Redesigning a strand-and-helix minibinder against an actinomycete polyketide cyclase-family protein

The target is a polyketide cyclase/dehydrase/lipid transport protein from Actinomycetes, and the chain used here may be one domain of it. Proteins of this family typically fold around a cavity that holds greasy ligands.

Target sequence: MDWILDRLLPTYDFRTRYTRRIAAPPDAVWDALHAVTAAEIPITRLLMGIRTAGRSRMSGRLADLVSMPELGRDEGREAVKGQVAKYWRFRATPGPVETNDPAAFTAFAEPGWAKGAMSFQLTPIADGTLLAAETRVQATDPAGRRAFAPYWFLIQAGGAGLIRLELLRAVARRAEAA

The site combines two kinds of surface. One is a strand running from D13 to R21, rich in arginine. The other is a largely greasy helical surface, with I43, L46, L47 and I50 on one side and W152, F153, L162 and L165 on the other, and with E166 and R169 adding charge near its edge.

The binder is a 71-residue minibinder. Its first strand pairs with the target strand, its first helix lies over the greasy surface, and its second helix reaches I43, L46 and I50. Structures and changes in binding alike were computed, not measured in the lab.

Starting binder sequence: QIDIEVDDSSDEEFFLQAIKFLSLQAAALKHSNPELAREILKLVLELFSELHGKSPEEAKKFFFKYFLKYR

Folding the sequences together gives this model.
Amino acid sequence: MDWILDRLLPTYDFRTRYTRRIAAPPDAVWDALHAVTAAEIPITRLLMGIRTAGRSRMSGRLADLVSMPELGRDEGREAVKGQVAKYWRFRATPGPVETNDPAAFTAFAEPGWAKGAMSFQLTPIADGTLLAAETRVQATDPAGRRAFAPYWFLIQAGGAGLIRLELLRAVARRAEAA
Amino acid sequence: QIDIEVDDSSDEEFFLQAIKFLSLQAAALKHSNPELAREILKLVLELFSELHGKSPEEAKKFFFKYFLKYR
Repeated sequence: MDWILDRLLPTYDFRTRYTRRIAAPPDAVWDALHAVTAAEIPITRLLMGIRTAGRSRMSGRLADLVSMPELGRDEGREAVKGQVAKYWRFRATPGPVETNDPAAFTAFAEPGWAKGAMSFQLTPIADGTLLAAETRVQATDPAGRRAFAPYWFLIQAGGAGLIRLELLRAVARRAEAA
Repeated sequence: QIDIEVDDSSDEEFFLQAIKFLSLQAAALKHSNPELAREILKLVLELFSELHGKSPEEAKKFFFKYFLKYR
């Protein structure tokens, strides 16, 4: 199976992957993924508010609230957002706007940066759909990796995994009720 | 290379992990940001209610009994 994420970041320094079996067909899960609202993910709303010191208001659809560029979409199968950035800065410093293009993102190798991507992957299974939320980060050099590592552990300790689990639950609830 | 993988998560495990994590956050914020700590605790009680199938008032009583036991 050839995921867009595998083409964008075939190697990585850091990875998370959370899965959930959902009792609904892939098209229903895909629609639910793009329809989930902030009201359906209250823990994420709260945690994102803490991280931004209340500067971000989470309302509306989640897809409209994620600020990272779309790097790929395979309708009903995979959606990928990602960005080159210095994530460890208080206000993350985005990379060149040219790297919002998938080919430029993949090729980007300037030292001192990190390349991050988030993928939602739908696989048909006997009783429904397996939804995976996968994140990969590749630093562009050892200095970037050393700068990113403390940030990685901070966001894990700050509930990044819980945010993923809540989203998977919200998608499952919506898809299974449809 | 650092990997974290969680397969086939369940609602029950989600609720338990959420309650534990958020309770710790509310405790950590109790003095520095009491308004935010109260918002977090309110969410914890709602999750506790869903996990145990109780009304909000029953969940509150059960939740405080639970925490007093483990203080």

Each mutant was compared with the parent, meaning the best design up to that point.

The first mutant carried I4V on strand 1 and D11N at the start of helix 1. In this variant, the interaction with the target was predicted to be weakened, so the parent stayed. I4 had paired with R15 and R17 through its backbone and touched T16 and Q156 with its side chain; V4 kept the pairing but lost Q156. D11 had formed salt bridges with R20 and R169, whereas N11 kept only a hydrogen bond to R20. Losing a negative charge opposite two arginines is a plausible cause, though the smaller V4 may have contributed.

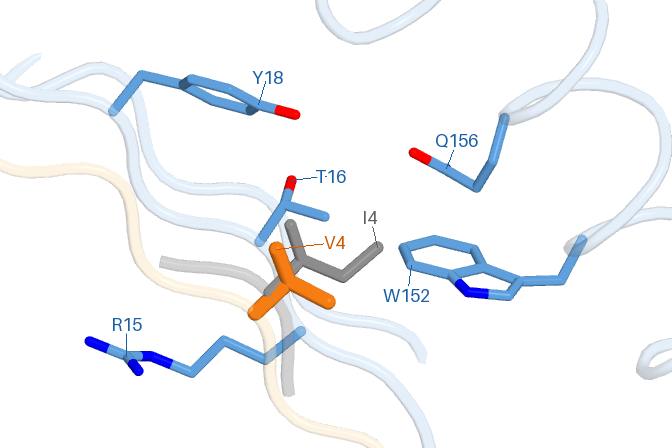
Close-up of I4V, with the old side chain in gray, the new one in orange and target residues R15, T16, Y18, W152 and Q156 in blue. Here and below, any dashes link polar atoms that lie close in one sampled model; the discussion ignores those that don't recur across predictions.

D11E was then paired with E39F on helix 2. With both installed, the mutant was predicted to prove an inferior binder, and the parent was kept. E11 preserved the charge, both salt bridges and the contact with R169. E39 had touched nothing steadily, while F39 gained a contact with the target's L46. The contacts therefore don't explain the loss, and the pair leaves open which substitution was responsible.

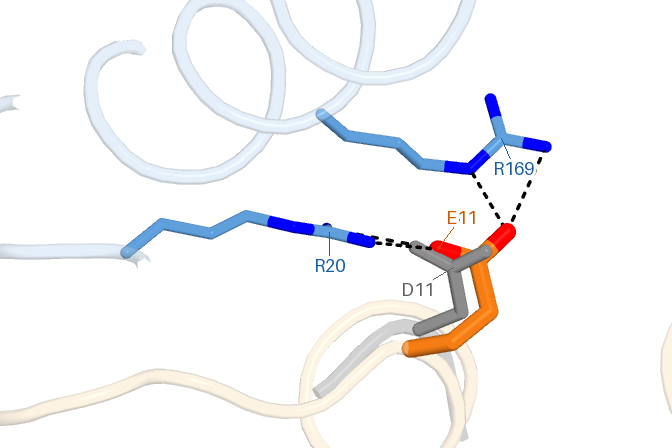
Close-up of D11E near target residues R20 and R169.

The next mutant placed two tyrosines on helix 1, F14Y and A18Y. Together they were predicted to bind the target far less tightly than the parent, which was retained. F14 had sat against I43, L162, L165, E166 and R169, and A18 against L162. The mutant could not be placed reliably on the target, so its new contacts are unknown. One inference is that polar hydroxyls suited this greasy surface poorly, but the two changes can't be separated.

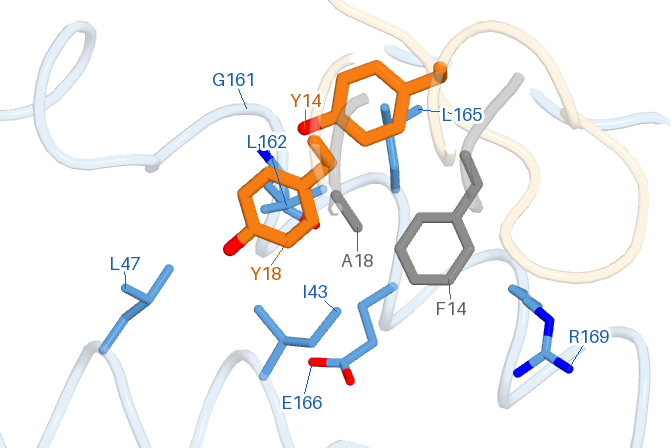
Close-up of F14Y and A18Y, laid onto the earlier design's pose, with target residues including I43, L162, L165, E166 and R169.

A18L on helix 1 came with I40K on helix 2. Engineered into the parent, the two mutations were predicted to loosen binding, and neither was adopted. L18 still touched L162, but K40 lost I40's contact with L46. Elsewhere, F14 came away from I43, F15 from R169, and D8 lost its side-chain hydrogen bond to the backbone of R21; new contacts from Q17 to L165 and L51 to P42 did not make up for this. A charged lysine replacing a greasy isoleucine beside L46 is a likely contributor, not a proven one.

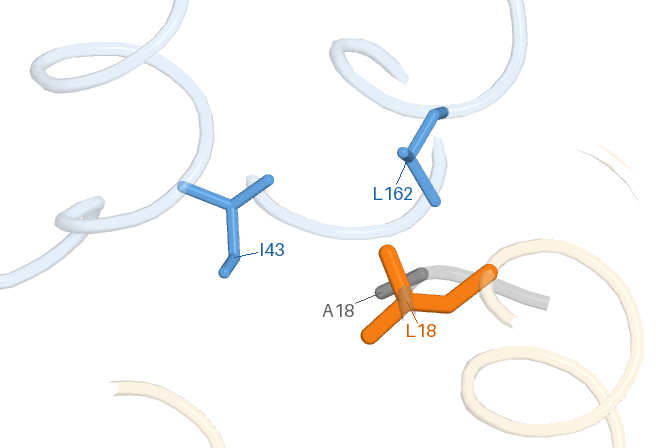
Close-up of A18L beside target residues I43 and L162.

D3Q on strand 1 was combined with D8E in the loop that follows it. Had the pair been adopted, the target was predicted to be held about equally tightly, so the parent was left unchanged. D3 had made a salt bridge with R15; Q3 replaced it with a hydrogen bond and still lay against R15. E8 kept its backbone bonds to T19 and exchanged a side-chain hydrogen bond to the backbone of R21 for a salt bridge with R21. A charge contact lost at one position and gained at the other may have roughly balanced.

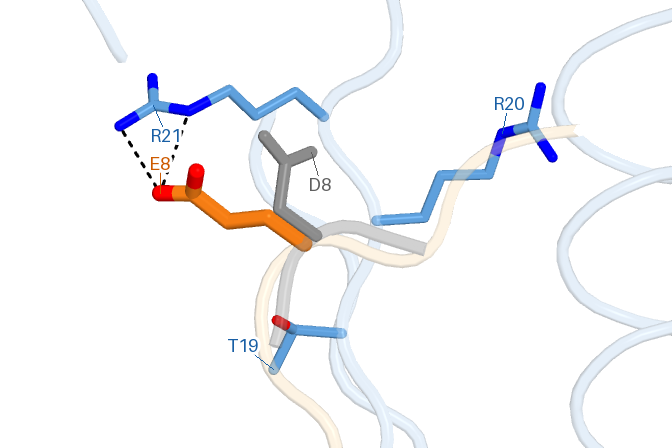
Close-up of D8E near target residues T19, R20 and R21.

I2V, near the start of strand 1, was tested with D11S. In this variant, the interaction with the target was predicted to be weakened, and the parent was retained. V2 kept its backbone pairing with D13 and R15 and its contact with F14 of the target, but lost I2's contact with F153. S11 had no steady contact in place of D11's two salt bridges. D8 also lost its side-chain contacts with R21, and the binder's F14 lost I43. Less greasy surface and a missing charge both fit the result, and their shares are unknown.

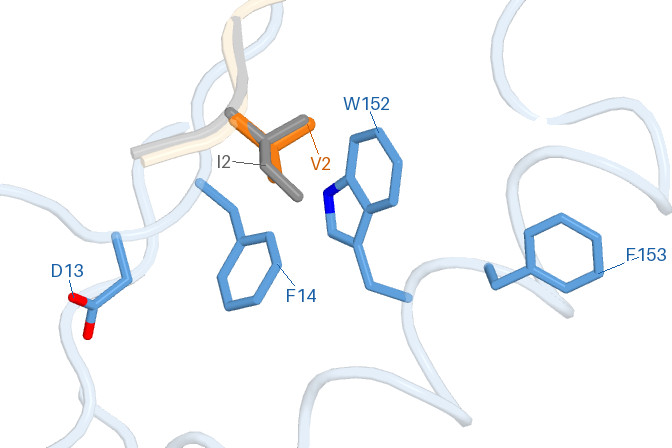
Close-up of I2V near target residues D13, F14, W152 and F153.

D3E on strand 1 was joined by H52F on helix 2. With both installed, the mutant was predicted to prove a superior binder, and it became the new parent. E3 kept the salt bridge with R15 and added a hydrogen bond and packing against Y12. Residue 52 had no steady contact with the target before or after. The longer acidic side chain, able to reach Y12 while still pairing with R15, is the likelier source of the gain, although H52F was never tested separately.

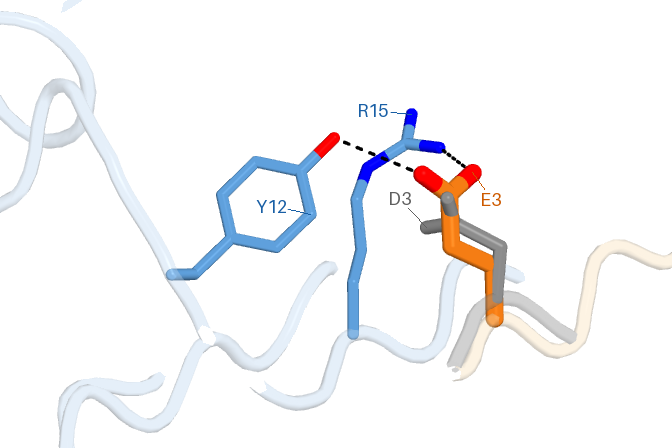
Close-up of D3E beside target residues Y12 and R15.

On helix 1 of this new parent, Q17L was combined with F21V. The double mutant was predicted to bind about as tightly as the parent, which was kept. Q17 had made only marginal contact with L162 and L165, while L17 settled against L162. V21 held on to G159 and L162 but gave up F21's contacts with L47 and G158. Nearby, Q25 gained L47 and L29 gained I50, while L36 lost I50 and L43 lost I43. Greasy contact seems to have been redistributed more than reduced.

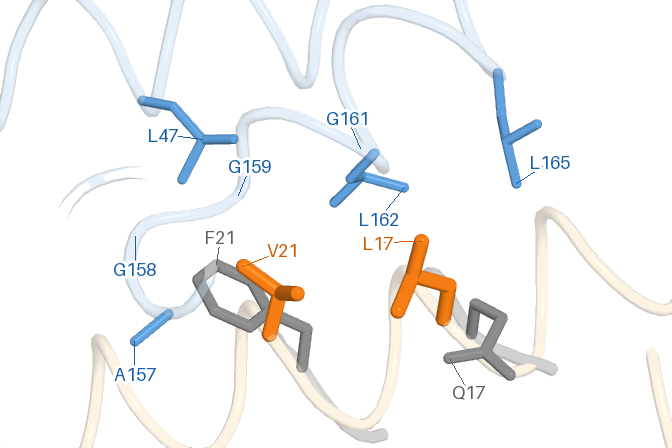
Close-up of F21V and Q17L near target residues including L47, G158, G159, L162 and L165.

Q1S at the binder's first residue was paired with F48L on helix 2. Engineered into the parent, these mutations were predicted to preserve binding at about the same level, and they were not carried forward. S1 still lay against Y12 and also touched D13. Residue 48 had no steady target contact in either form. With so little altered at the interface, a near-neutral result is unsurprising.

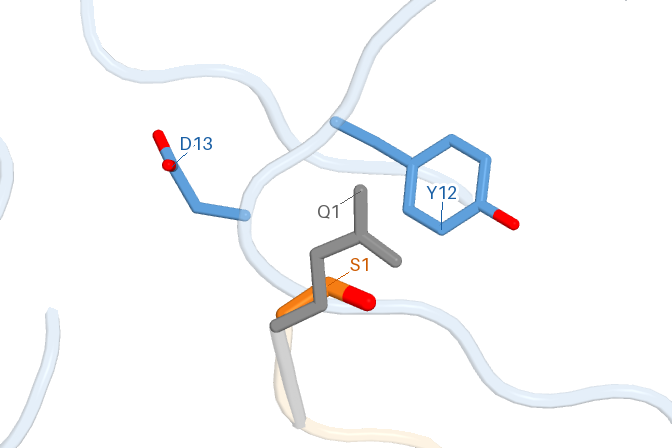
Close-up of Q1S near target residues Y12 and D13.

I4W on strand 1 was tried with D11Q on helix 1. Had the pair been adopted, the target was predicted to be held far more weakly, so the parent stayed. In this parent, I4 touched T16, W152 and Q156 while its backbone paired with R15 and R17, and D11 kept its salt bridges with R20 and R169. No dependable pose emerged for the mutant. A much bulkier side chain at position 4 and a lost charge at position 11 are both reasonable suspects.

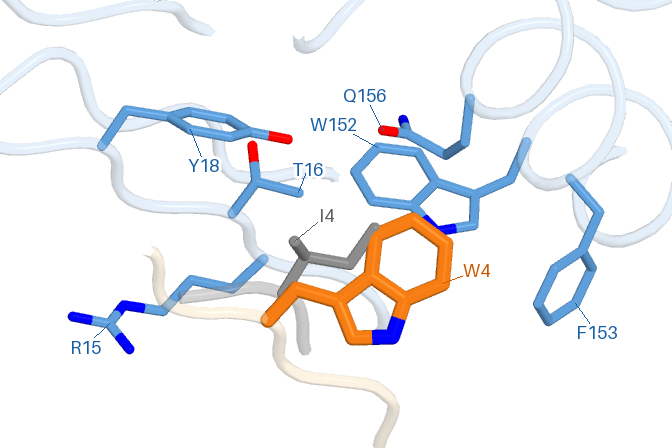
Close-up of I4W near target residues R15, T16, Y18, W152, F153 and Q156.

S9Y, in the loop before helix 1, was combined with F21S within that helix. In this variant, the interaction with the target was predicted to be about preserved, and the parent remained. S9 had bonded to T19 through both backbone and side chain. Y9 instead lay against R20, L165 and L168, with side-chain hydrogen bonds to the backbone of L165 and R169. S21 kept only marginal contact with G159 and L162, and F14 lost I43. The tyrosine's new contacts may have offset the greasy surface lost at position 21.

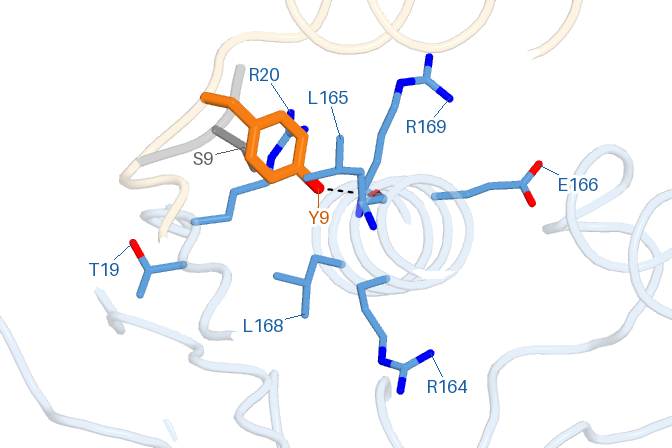
Close-up of S9Y near target residues including T19, R20, L165, L168 and R169.

I4Y on strand 1 was joined by F14H on helix 1. With both installed, the mutant was predicted to prove a far inferior binder, and the parent was kept. The positions affected were I4, beside T16, W152 and Q156, and F14, against I43, L162, L165, E166 and R169. Again no trustworthy pose was available. Histidine is more polar than phenylalanine and so a doubtful match for the leucines around position 14, but the larger Y4 could also have done harm.

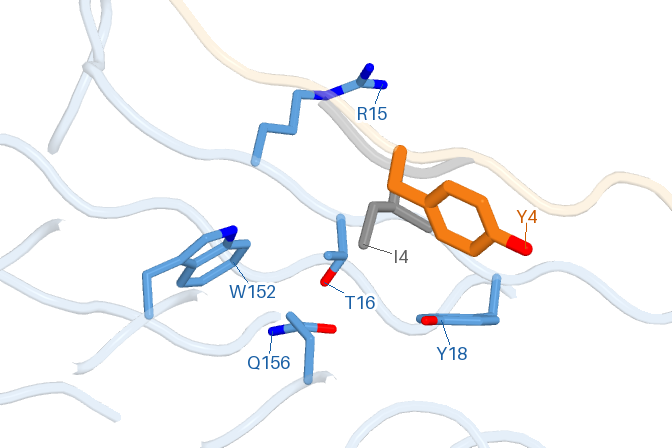
Close-up of I4Y near target residues R15, T16, Y18, W152 and Q156.

D11K and F14L together altered two contact positions of helix 1. The double mutant was predicted to bind far less tightly than the parent, which was retained. D11K put a positive charge where D11 had faced R20 and R169, and F14L replaced an aromatic ring with a smaller greasy side chain. The mutant had no reliable pose to show what replaced the old contacts. Repulsion between lysine and the arginines is a reasonable inference, as is poorer filling at position 14.

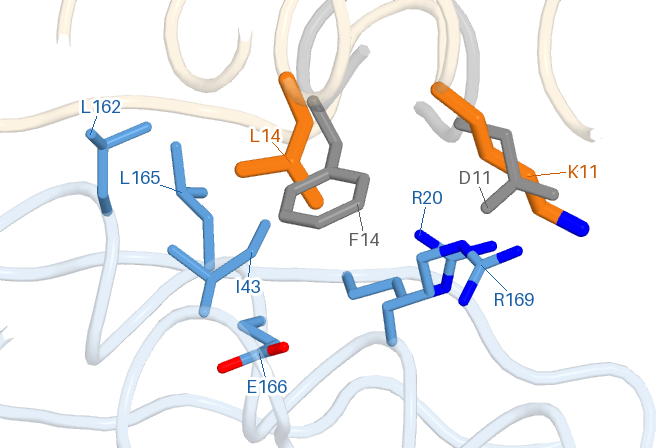
Close-up of F14L and D11K near target residues R20, I43, L162, L165, E166 and R169.

I2F on strand 1 was paired with D8Y in the following loop. Engineered into the parent, the two mutations were predicted to tighten binding, and this mutant became the new parent. F2 kept the backbone pairing with D13 and R15 and the contacts with F14, W152 and F153. Y8 gave up D8's bonds to R21 but kept its backbone pairing with T19, made a hydrogen bond to R20, and lay against R20, L165 and R169. D7 gained a hydrogen bond to T19 and L43 a contact with L46, while S9 lost its bonds to T19 and D11 its packing on R169. Added aromatic surface beside greasy and arginine side chains may explain the gain, but the pair was not split.

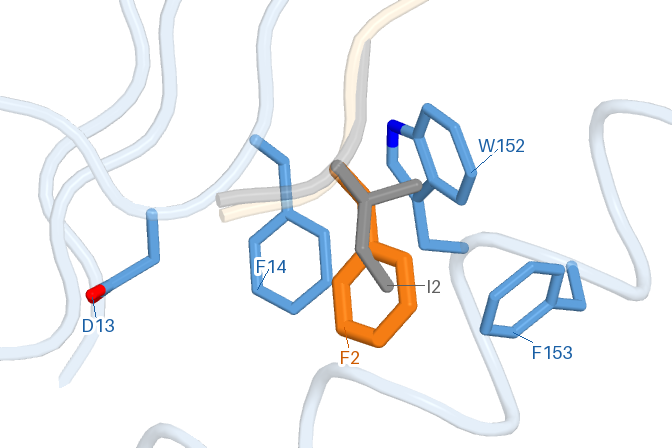
Close-up of I2F near target residues D13, F14, W152 and F153.

F14Y returned on this parent, now with Q25D further along helix 1. Had the pair been adopted, the target was predicted to be held far more weakly, so the parent was unchanged. Y14 kept L162, L165, E166 and R169 and gained a hydrogen bond to E166, but lost I43. D25 gained contacts with L47 and I50 and a salt bridge with the target's R51. Y8 and F15 both lost R169, and I40 lost L46. A polar hydroxyl among greasy residues may have cost more than its hydrogen bond returned, yet the contacts alone don't account for so large a drop.

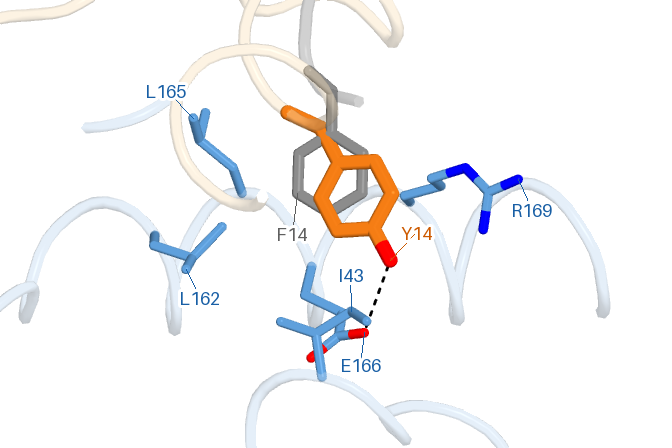
Close-up of F14Y near target residues I43, L162, L165, E166 and R169.

Q1S was also tried again, this time with L22F on helix 1. In this variant, the interaction with the target was predicted to be greatly weakened, and the parent stayed. S1 touched Y12 and D13 but lost Q1's side-chain hydrogen bond to the backbone of Y12. F22 kept I43 and added L47. Meanwhile, Y8 lost its hydrogen bond to R20 and its contact with R169, and I40 lost L46. The bulkier F22 may have disturbed the helix packing, but these contacts do not fully explain the size of the loss.

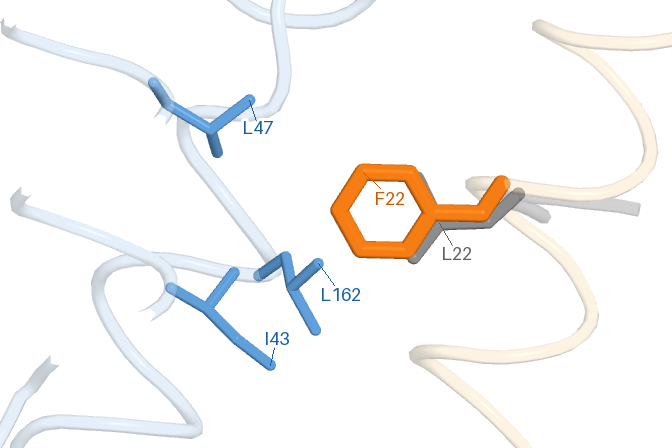
Close-up of L22F, with the old binder laid onto the new pose, near target residues I43, L47 and L162.

The best design overall was therefore the parent carrying D3E, H52F, I2F and D8Y, predicted to bind far better than the starting binder.

Final binder sequence: QFEIEVDYSSDEEFFLQAIKFLSLQAAALKHSNPELAREILKLVLELFSELFGKSPEEAKKFFFKYFLKYR

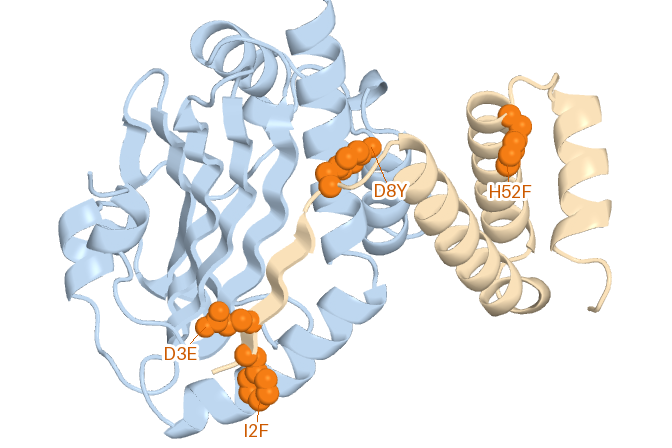
The whole final complex, with the target in pale blue, the binder in pale orange and the side chains that differ from the start shown as orange spheres.

What this target wants, as far as the predictions go, is a binder strand paired with D13 to T19 and a greasy helical face beside it. On the strand, position 2 favored a large greasy side chain: phenylalanine appeared in an improved pair and valine in a weaker one. Position 3 favored glutamate, which reached both R15 and Y12; glutamine there was part of a neutral pair. Position 4 favored isoleucine, since valine, tryptophan and tyrosine all appeared in weaker mutants, though never alone. In the loop, position 8 accepted glutamate in a neutral pair, while tyrosine, set against R20, L165 and R169, was part of an improvement.

On helix 1, position 14 gave the most consistent signal. Tyrosine, histidine and leucine all came with large predicted losses, whatever the partner, which favors keeping phenylalanine against I43, L162 and L165. Aspartate at position 11 is also best kept: asparagine, glutamate, serine, glutamine and lysine all appeared in weaker mutants. Lost charge opposite R20 and R169 could explain four of these, but not glutamate, whose partner may have been to blame. Position 21 looked more forgiving, as valine and serine each sat in a neutral pair.

The predictions advise against tyrosine or leucine at position 18, lysine at position 40 and phenylalanine at position 22, each with the doubt that comes from a paired test. Serine at position 1 was neutral in one pair and part of a large loss in another, so glutamine remains the safer choice. Above all, they favor acidic side chains facing the arginines, greasy ones facing the helices, and caution about adding polarity or bulk where the fit is already close.